The target is the large ribosomal subunit protein eL22.

Target sequence: MAPVKKSVMKGGKKKKQVLKFTLDCTHPVEDGIMDAANFEQFLQERIKVNGKAGNLGGGVVTIERSKSKITVTSEVPFSKRYLKYLTKKYLKKNNLRDWLRVVANSKESYELRYFQINQDEEEEEEED

Starting binder sequence: GEEVSAEEVKREIREMIREFEKKDEEKLVKKLKELLEFIEKDPKEARRRLIPLVRAFLSGGFSRKIMRKFMKMFFAALEYIKQREEEEQ

Predicted starting complex, target first:
Amino acid sequence: MAPVKKSVMKGGKKKKQVLKFTLDCTHPVEDGIMDAANFEQFLQERIKVNGKAGNLGGGVVTIERSKSKITVTSEVPFSKRYLKYLTKKYLKKNNLRDWLRVVANSKESYELRYFQINQDEEEEEEED
Amino acid sequence: GEEVSAEEVKREIREMIREFEKKDEEKLVKKLKELLEFIEKDPKEARRRLIPLVRAFLSGGFSRKIMRKFMKMFFAALEYIKQREEEEQ
Repeated sequence: MAPVKKSVMKGGKKKKQVLKFTLDCTHPVEDGIMDAANFEQFLQERIKVNGKAGNLGGGVVTIERSKSKITVTSEVPFSKRYLKYLTKKYLKKNNLRDWLRVVANSKESYELRYFQINQDEEEEEEED
Repeated sequence: GEEVSAEEVKREIREMIREFEKKDEEKLVKKLKELLEFIEKDPKEARRRLIPLVRAFLSGGFSRKIMRKFMKMFFAALEYIKQREEEEQ
């Protein structure tokens, strides 16, 4: 299917739904076990838009990093759970899956938290 | 969190040294001995040495059992260092 780009900016005040999700990596980044820039690069390489990875859909998805927080902004449908999935893959690739959990701390954000070593098995994630 | 004593941290570090001596992990043993030397005397130097130690450990592909022991030692050391840094303010 040859894409036809509709650059129709008529009427001025068309409301465009923009999705914004934040990944808070403060704890592991400040403690030195995770590289925020490396994680940002991983997301740039792995996020697929219309089946293509590596170009963020030509700019419809953007990734910004402010120190240890990464913000993913999307002008197209983009799943929060997809971001969780990619984050888990990153953690596994970097041997951090046993150290860190990806926890939803709001509807639009995740935080990387350490497992509580003495209590993790008793406080399994509550079922959804 | 929980307040951590210097003696508890040193005990955890020594336990990890024994684990890695059994595995002939000479580089990790050396880094742990350096951490042990500075943890009480010079918390800034201990923090500087903690990061390379963790990265070397993570690249080693150790079992989950060893991972959990190392994590326990790491968090004890980090908490103690943070306590000392707050006192230095």

All structures and effects described here are computed predictions, plausible but untested by experiment.

## Trial 1: I51K and F74I

Is the binder mutation pair I51K and F74I expected to enhance or reduce affinity? It is expected to reduce it. In the parent (the best design so far), Ile51 on helix 3 rests against target Gly32, and Phe74 on helix 4 lies against target Ile33 and Trp99. The variant has no reliable placement on the target. Adding a charge at one nonpolar contact and removing a ring from another could each do harm. The starting design remains the parent.

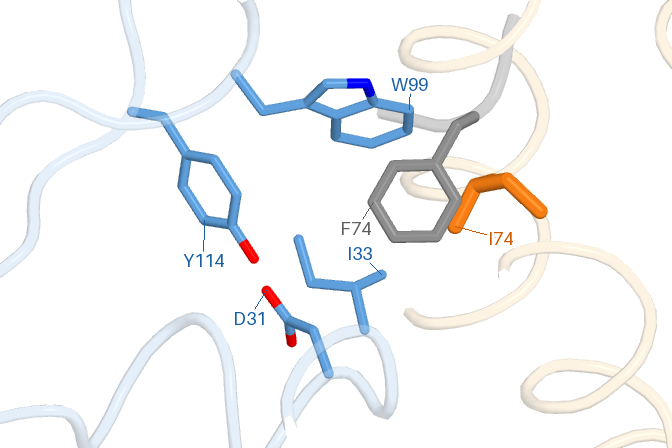
F74I near target Asp31, Ile33, Trp99 and Tyr114, with the old side chain gray, the new one orange and target residues blue. Throughout, dashed lines are the polar contacts of just the one model drawn; the discussion ignores those that don't recur across predictions.

## Trial 2: F74T and L78T

In the computational model, do F74T and L78T tighten or loosen the complex? They loosen it. Binder Phe74 covers target Ile33 and Trp99, while Leu78, a turn further along helix 4, leans on target Asp31. With threonine at both, the model cannot settle on a binding mode. This short, partly polar side chain probably spans the gap poorly and also suits helices less well. Neither mutation is kept.

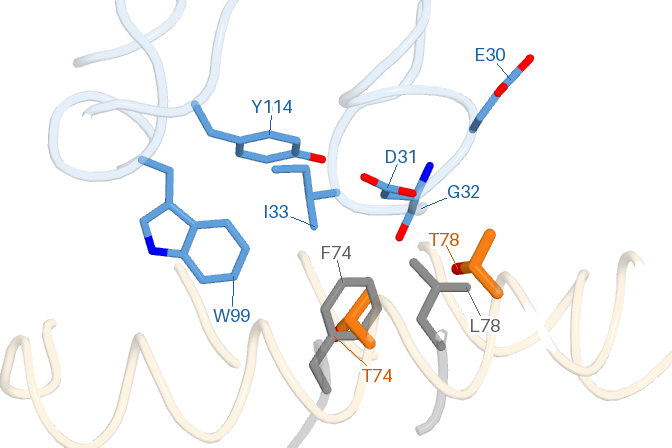
F74T and L78T near target Asp31, Ile33, Trp99 and Tyr114.

## Trial 3: F70W and M71V

If the F70W and M71V variant were made, would it be predicted to lose grip? Yes, its grip would likely loosen. Both parent residues, on helix 4, touch target Trp99, and Met71 also reaches target Asp98 and Ile117. The variant's position is uncertain. A larger ring may crowd Trp99, or valine may be too short to replace methionine. The parent stays.

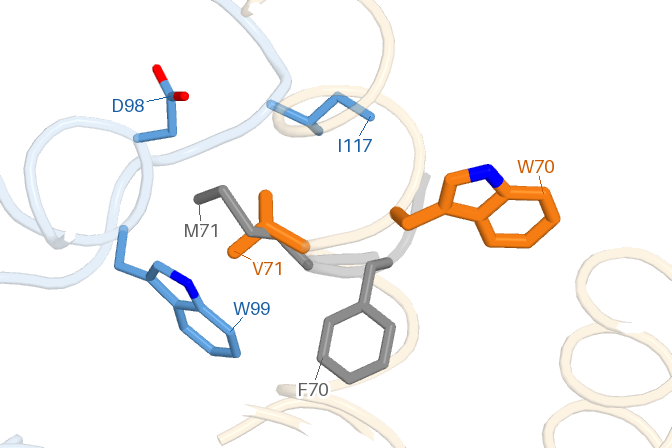
F70W and M71V beside target Asp98, Trp99 and Ile117.

## Trial 4: I51L and R55E

Suppose I am deciding whether to order the I51L and R55E variant: is it predicted to bind better or worse than the parent? Worse; predicted binding drops. On helix 3, Ile51 sits against target Gly32, and Arg55 grazes target Gly32, Ile33 and Met34. No dependable arrangement emerges for the variant. Glutamate could be repelled by this loop, which follows the target's acidic Glu30 and Asp31, though leucine's different shape may matter too. Both are discarded.

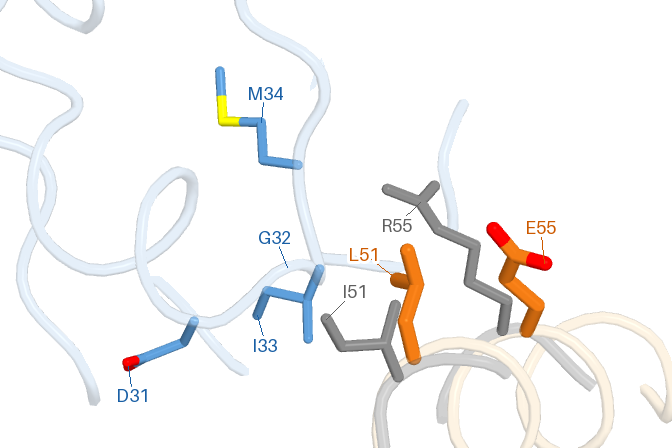
I51L and R55E by target Asp31, Gly32, Ile33 and Met34, with the variant overlaid on the parent's pose.

## Trial 5: R47I and R64Y

Do R47I and R64Y bring about stronger predicted binding than the parent's? No, predicted binding weakens. Arg47 on helix 3 only brushes target Glu30, whereas Arg64 on helix 4 forms a salt bridge with target Asp98. The variant is not docked with any certainty. Both mutations remove a positive charge near an acidic target residue, which may cost attraction. Neither is carried forward.

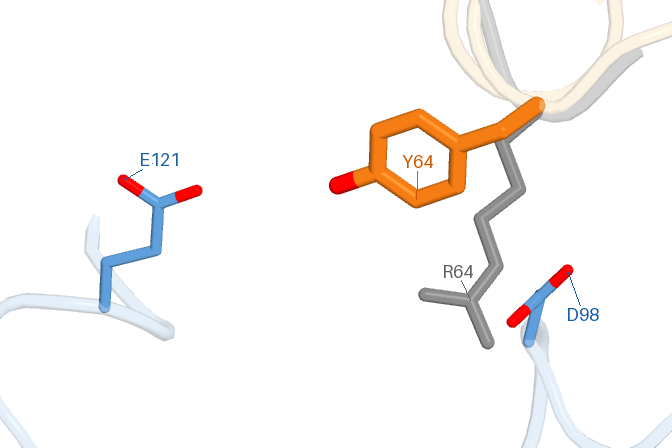
R64Y near target Asp98 and Glu121, with the variant overlaid on the parent's pose.

## Trial 6: R47N and K72D

Are R47N and K72D expected to be affinity-enhancing or affinity-reducing? They are expected to be reducing. Both positions are marginal in the parent: Arg47 skims target Glu30, and Lys72 on helix 4 skims target Ile117. Such light contacts do not explain why the variant lacks a trustworthy pose. One possibility is that making the binder more negative disfavors this acidic part of the target. The parent is unchanged.

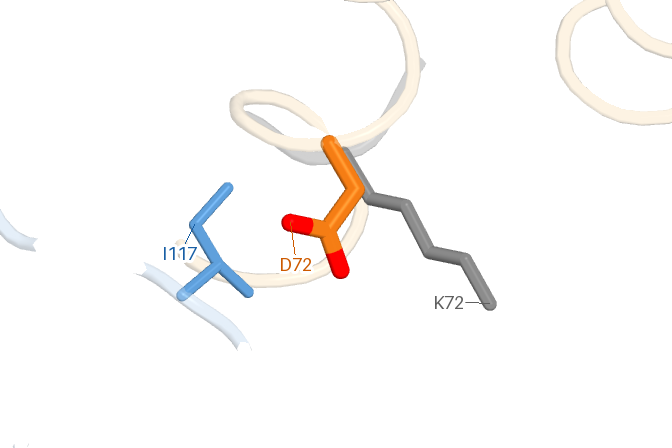
K72D near target Ile117, with the variant superimposed on the parent's pose.

## Trial 7: M71F and K72R

Do M71F and K72R tighten or loosen the modelled complex? They loosen it. Binder Met71 fits among target Asp98, Trp99 and Ile117, with Lys72 at the fringe, and the variant's docking is unresolved. Since arginine preserves the charge at 72, the likelier problem is a rigid ring replacing a flexible chain at 71, although this is not tested alone. The pair is dropped.

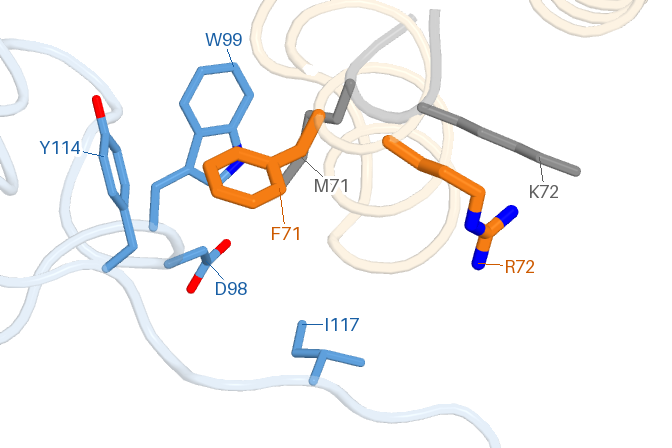
M71F and K72R near target Asp98, Trp99, Tyr114 and Ile117.

## Trial 8: V54F and M71W

Would a variant with V54F and M71W be expected to lose grip on the target? Yes, its modelled grip loosens. In the parent, Val54 on helix 3 meets target Ile33, and Met71 lies against target Asp98, Trp99 and Ile117. The model finds no convincing fit with the two aromatic replacements, whose bulk may hold the helices off the target. Valine, phenylalanine and tryptophan at 71 have now each appeared in a setback, always with another mutation. The parent stands.

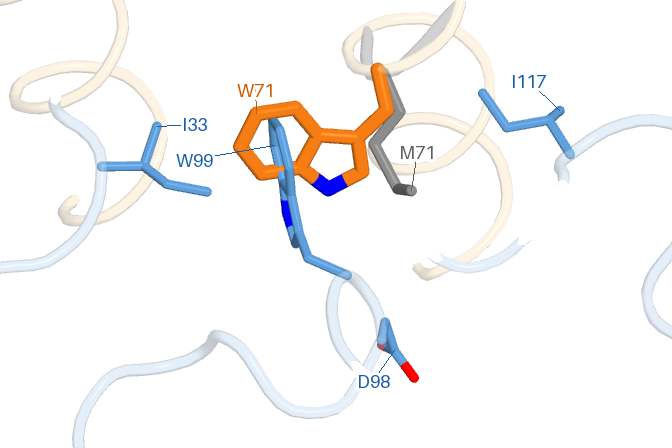
M71W among target Ile33, Asp98, Trp99 and Ile117, with the variant overlaid on the parent's pose.

## Trial 9: R47K and F70L

Before ordering the R47K and F70L variant, should I expect better or worse binding than the parent's? Neither; the prediction is about the same. Binder Leu70 touches target Trp99 as Phe70 does, so a ring seems dispensable here. Lys47 keeps the positive charge but has no lasting target contact.

Elsewhere, gains and losses appear to offset each other. Binder Met67 gains a backbone hydrogen bond to target Trp99, and Lys72 settles against target Ile117, while binder Val54 and Phe75 lose contact with Ile33 and Trp99, respectively. The parent is retained.

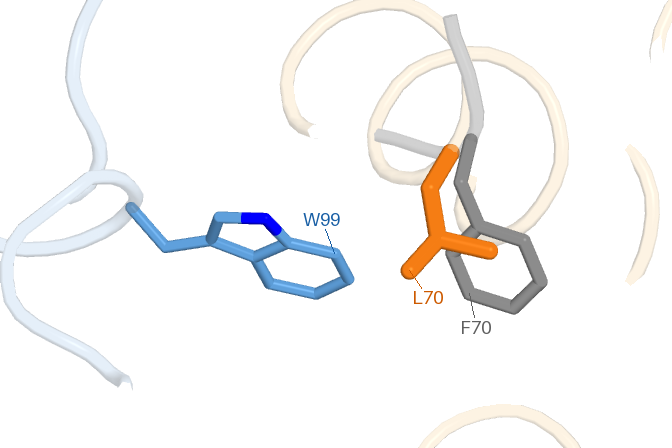
F70L beside target Trp99.

## Trial 10: L78N and K82A

Do L78N and K82A yield stronger computed binding than the parent has? No, computed binding weakens. Both helix 4 positions engage target Asp31 in the parent, Leu78 through packing and Lys82 through a salt bridge. The variant cannot be placed reliably. Two shorter, uncharged side chains plausibly leave that aspartate without a good partner. Neither mutation is adopted.

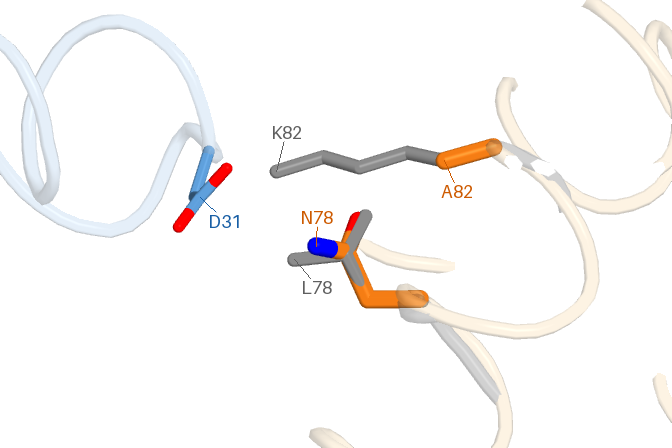
L78N and K82A near target Asp31, with the variant superimposed on the parent's pose.

## Trial 11: R55V and F74I

Are R55V and F74I expected to raise or lower affinity? They are expected to lower it. The parent's Arg55 lightly touches the target loop from Gly32 to Met34, and Phe74 covers target Ile33 and Trp99. How the variant would sit is unclear. Every replacement of Phe74 has accompanied weaker predicted binding, suggesting that its broad ring matters, but valine also removes the polar group at 55. The parent stays.

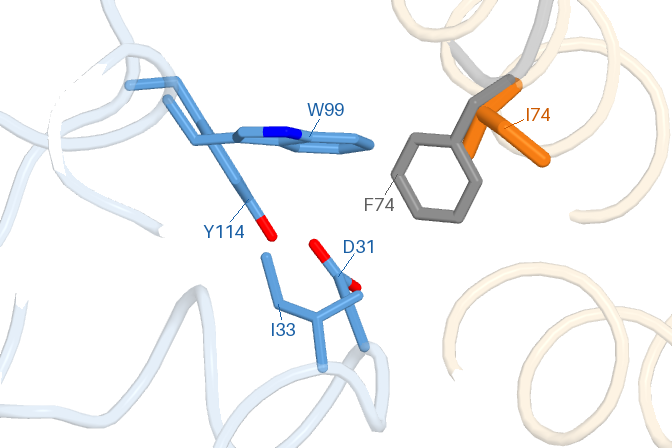
F74I near target Asp31, Ile33, Trp99 and Tyr114, with the variant overlaid on the parent's pose.

## Trial 12: R47Q and R64K

In the model, do R47Q and R64K tighten or loosen the complex? They loosen it. Binder Arg47 lies just within reach of target Glu30, and Arg64 pairs with target Asp98. The variant has no well-defined pose. Glutamine removes the charge at 47, while lysine keeps it at 64 but offers a smaller hydrogen-bonding tip. The contacts do not reveal which matters, and both mutations are set aside.

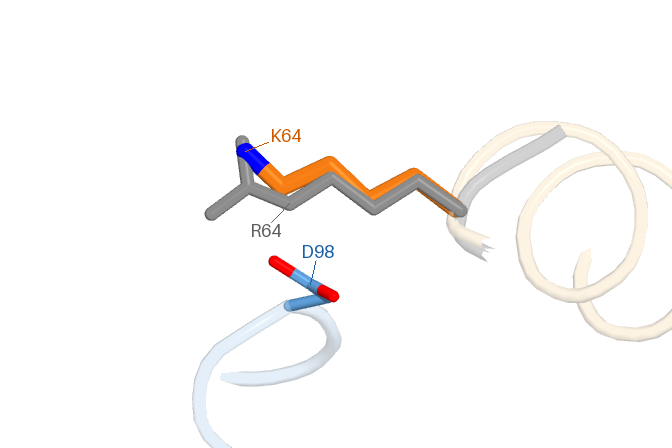
R64K near target Asp98, with the variant superimposed on the parent's pose.

## Trial 13: R55P and F75A

If R55P and F75A were introduced, would the binder be predicted to lose grip? Yes, its grip would probably loosen. Arg55 makes only glancing contact with the target's Gly32 loop, but Phe75 on helix 4 nestles against target Trp99, Tyr114 and Ile117. No credible docking results. Alanine strips away that large nonpolar surface, and proline may distort helix 3, so either could suffice. The starting design is still the parent.

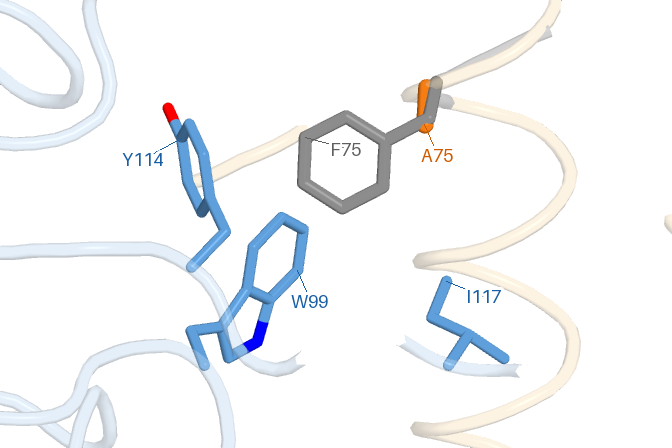
F75A near target Trp99, Tyr114 and Ile117, with the variant overlaid on the parent's pose.

## Trial 14: M67T and M71Q

I am weighing an order for the M67T and M71Q variant: is it predicted to bind better or worse than the parent? Better; predicted binding improves. Thr67 on helix 4 keeps methionine's contact with target Trp99. Gln71 also stays against Trp99, and it trades methionine's packing on target Asp98 and Ile117 for a hydrogen bond to the Asp98 backbone.

Unlike the branched and aromatic residues tried at 71, glutamine is slender and flexible, with a polar tip that can satisfy an exposed loop backbone. That may explain the gain, though Thr67 could share the credit. This variant becomes the parent.

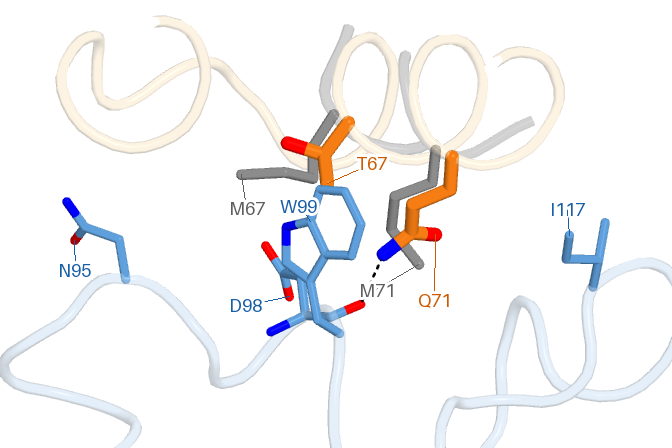
M67T and M71Q beside target Asn95, Asp98, Trp99 and Ile117.

## Trial 15: P52I and L78K

Do P52I and L78K bring about stronger predicted binding than the parent's? Yes, the prediction is for stronger binding. Binder Lys78 lies against target Asp31 as leucine does, and adds a salt bridge to it. Lysine offers both reach and a complementary charge, which the threonine and asparagine tried here lack.

Position 52 has no stable target contact before or after, but removing a proline may steady helix 3, so the gain cannot be assigned to one mutation. Both pass into the new parent.

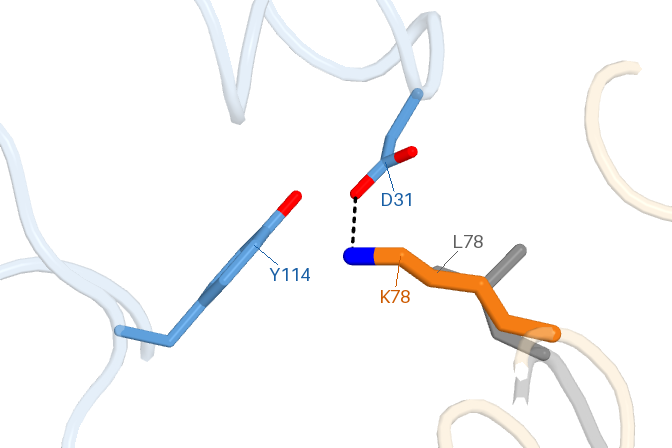
L78K near target Asp31 and Tyr114.

## Trial 16: R55N and L58I

Are R55N and L58I expected to enhance or reduce affinity? They are expected to enhance it. In the current parent, Arg55 packs against target Gly32 and hydrogen-bonds to its backbone. Asn55 keeps the bond with a shorter side chain, although the packing goes. Its amide can donate a hydrogen bond, which the side chains of glutamate, valine and proline cannot.

Further along helix 3, Ile58 preserves leucine's contacts with target Ile33, Leu96 and Trp99 and the backbone hydrogen bond to target Asn95, and now also presses against Asn95. Either change may improve the fit, and both are carried into the next parent.

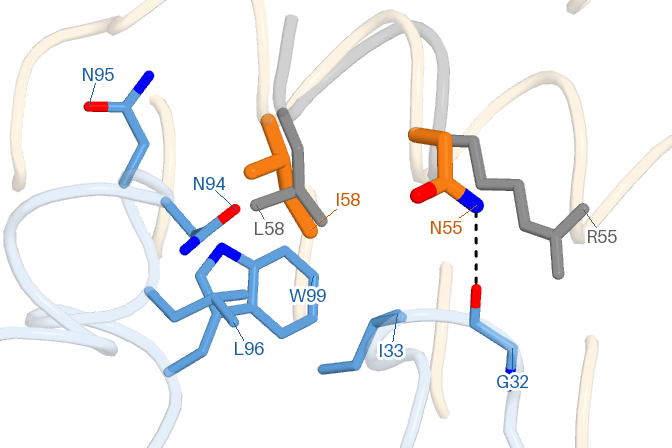
R55N and L58I among target Gly32, Ile33, Asn95, Leu96 and Trp99.

## Trial 17: R64K and I66L

In the computational model, do R64K and I66L tighten or loosen the complex? Neither; the modelled complex is about as tight as before. Binder Lys64 still touches target Asp98 but lacks arginine's salt bridge. Position 66 on helix 4 makes no consistent target contact with either residue. The bridge therefore seems dispensable in this parent, so the setback in trial 12 may reflect R47Q or a less tolerant starting interface. The parent stays.

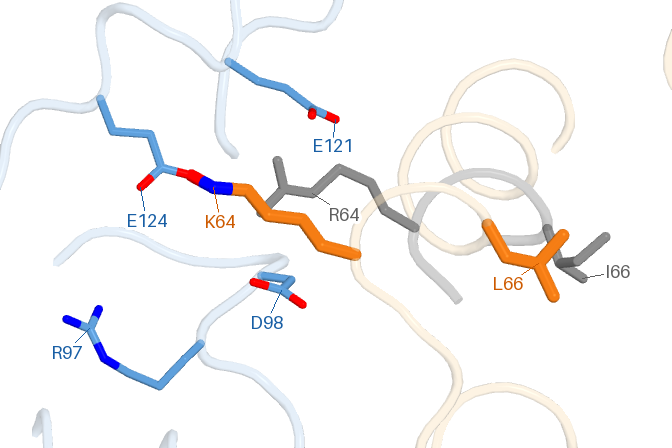
R64K and I66L with target Arg97, Asp98, Glu121 and Glu124.

## Trial 18: K41M and A76V

Would the K41M and A76V variant be predicted to lose grip on the target? No, its modelled grip stays about the same. Neither position 41 on helix 2 nor position 76 on helix 4 engages the target steadily, before or after mutation. Extra nonpolar surface presumably does little where it has no partner. Neither mutation is kept.

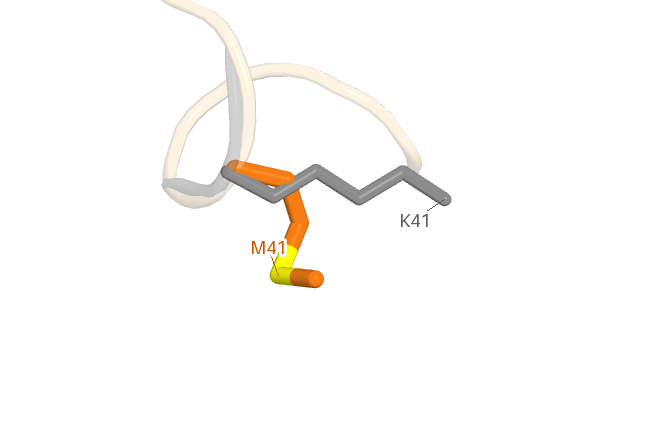
K41M, with the parent overlaid on the variant's pose and no target residue close enough to draw.

## Trial 19: F57Q and F70V

If I order the F57Q and F70V variant, should I expect it to bind better or worse than the parent? Worse; predicted binding drops. The parent's Phe57 on helix 3 and Phe70 on helix 4 both lie against target Trp99. Val70 keeps a contact, but Gln57 hardly reaches it. New contacts from binder Ile51 to target Asp31 and from binder Phe74 to target Tyr114 do not compensate.

Thinner nonpolar cover around Trp99 is a likely cause. Because leucine seems tolerated at 70 in trial 9, suspicion leans toward F57Q, although valine may simply be too small. The parent is retained.

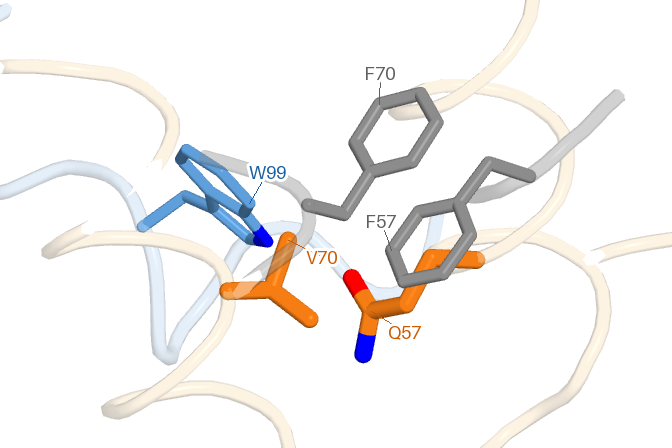
F57Q and F70V around target Trp99.

## The best design and what the target wants

Which design comes out best overall? The one from trial 16, carrying P52I, R55N, L58I, M67T, M71Q and L78K. It is predicted to bind far better than the starting design, and its interface is modelled with confidence.

Final binder sequence: GEEVSAEEVKREIREMIREFEKKDEEKLVKKLKELLEFIEKDPKEARRRLIILVNAFISGGFSRKITRKFQKMFFAAKEYIKQREEEEQ

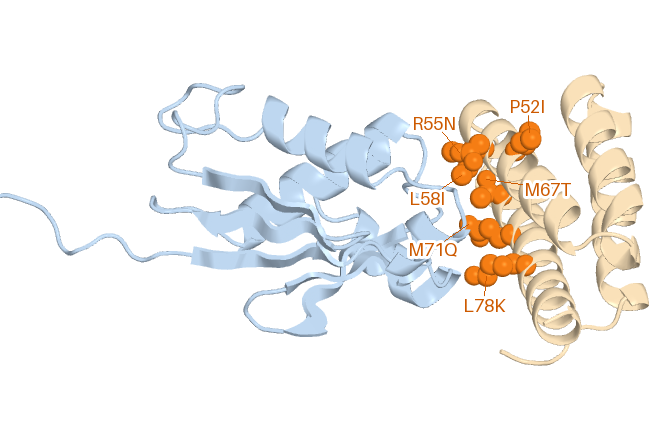
The whole final complex, with the target pale blue, the binder pale orange and side chains that differ from the start as orange spheres.

What do the predictions favor? Above all, they favor binder helices 3 and 4 closing around target Trp99, using Val54, Phe57, Ile58, Thr67, Phe70, Gln71 and Phe74. The model appears to prefer rings at 57 and 74, compact branched side chains at 54 and 58, and phenylalanine or leucine at 70. Binder Ile51 against target Gly32 and Phe75 against target Tyr114 extend this nonpolar face.

Around it, the predictions favor polar partners for the target's loops. An amide at binder position 55 bonds to the Gly32 backbone, while a flexible amide at 71 and Arg68 bond to the Asp98 backbone. A long, positive side chain at 78 pairs with target Asp31. Arg64 pairs with target Asp98, though lysine seems acceptable there in the improved design.

The predictions disfavor aromatic bulk at 54 and 71, shrinking the rings at 57, 74 and 75, short neutral residues at 78, and proline within helix 3. They also caution against acidic residues at 55 or 72 and against removing the positive charge at 47. Because every trial changes a pair of residues, these single-position preferences remain inferences.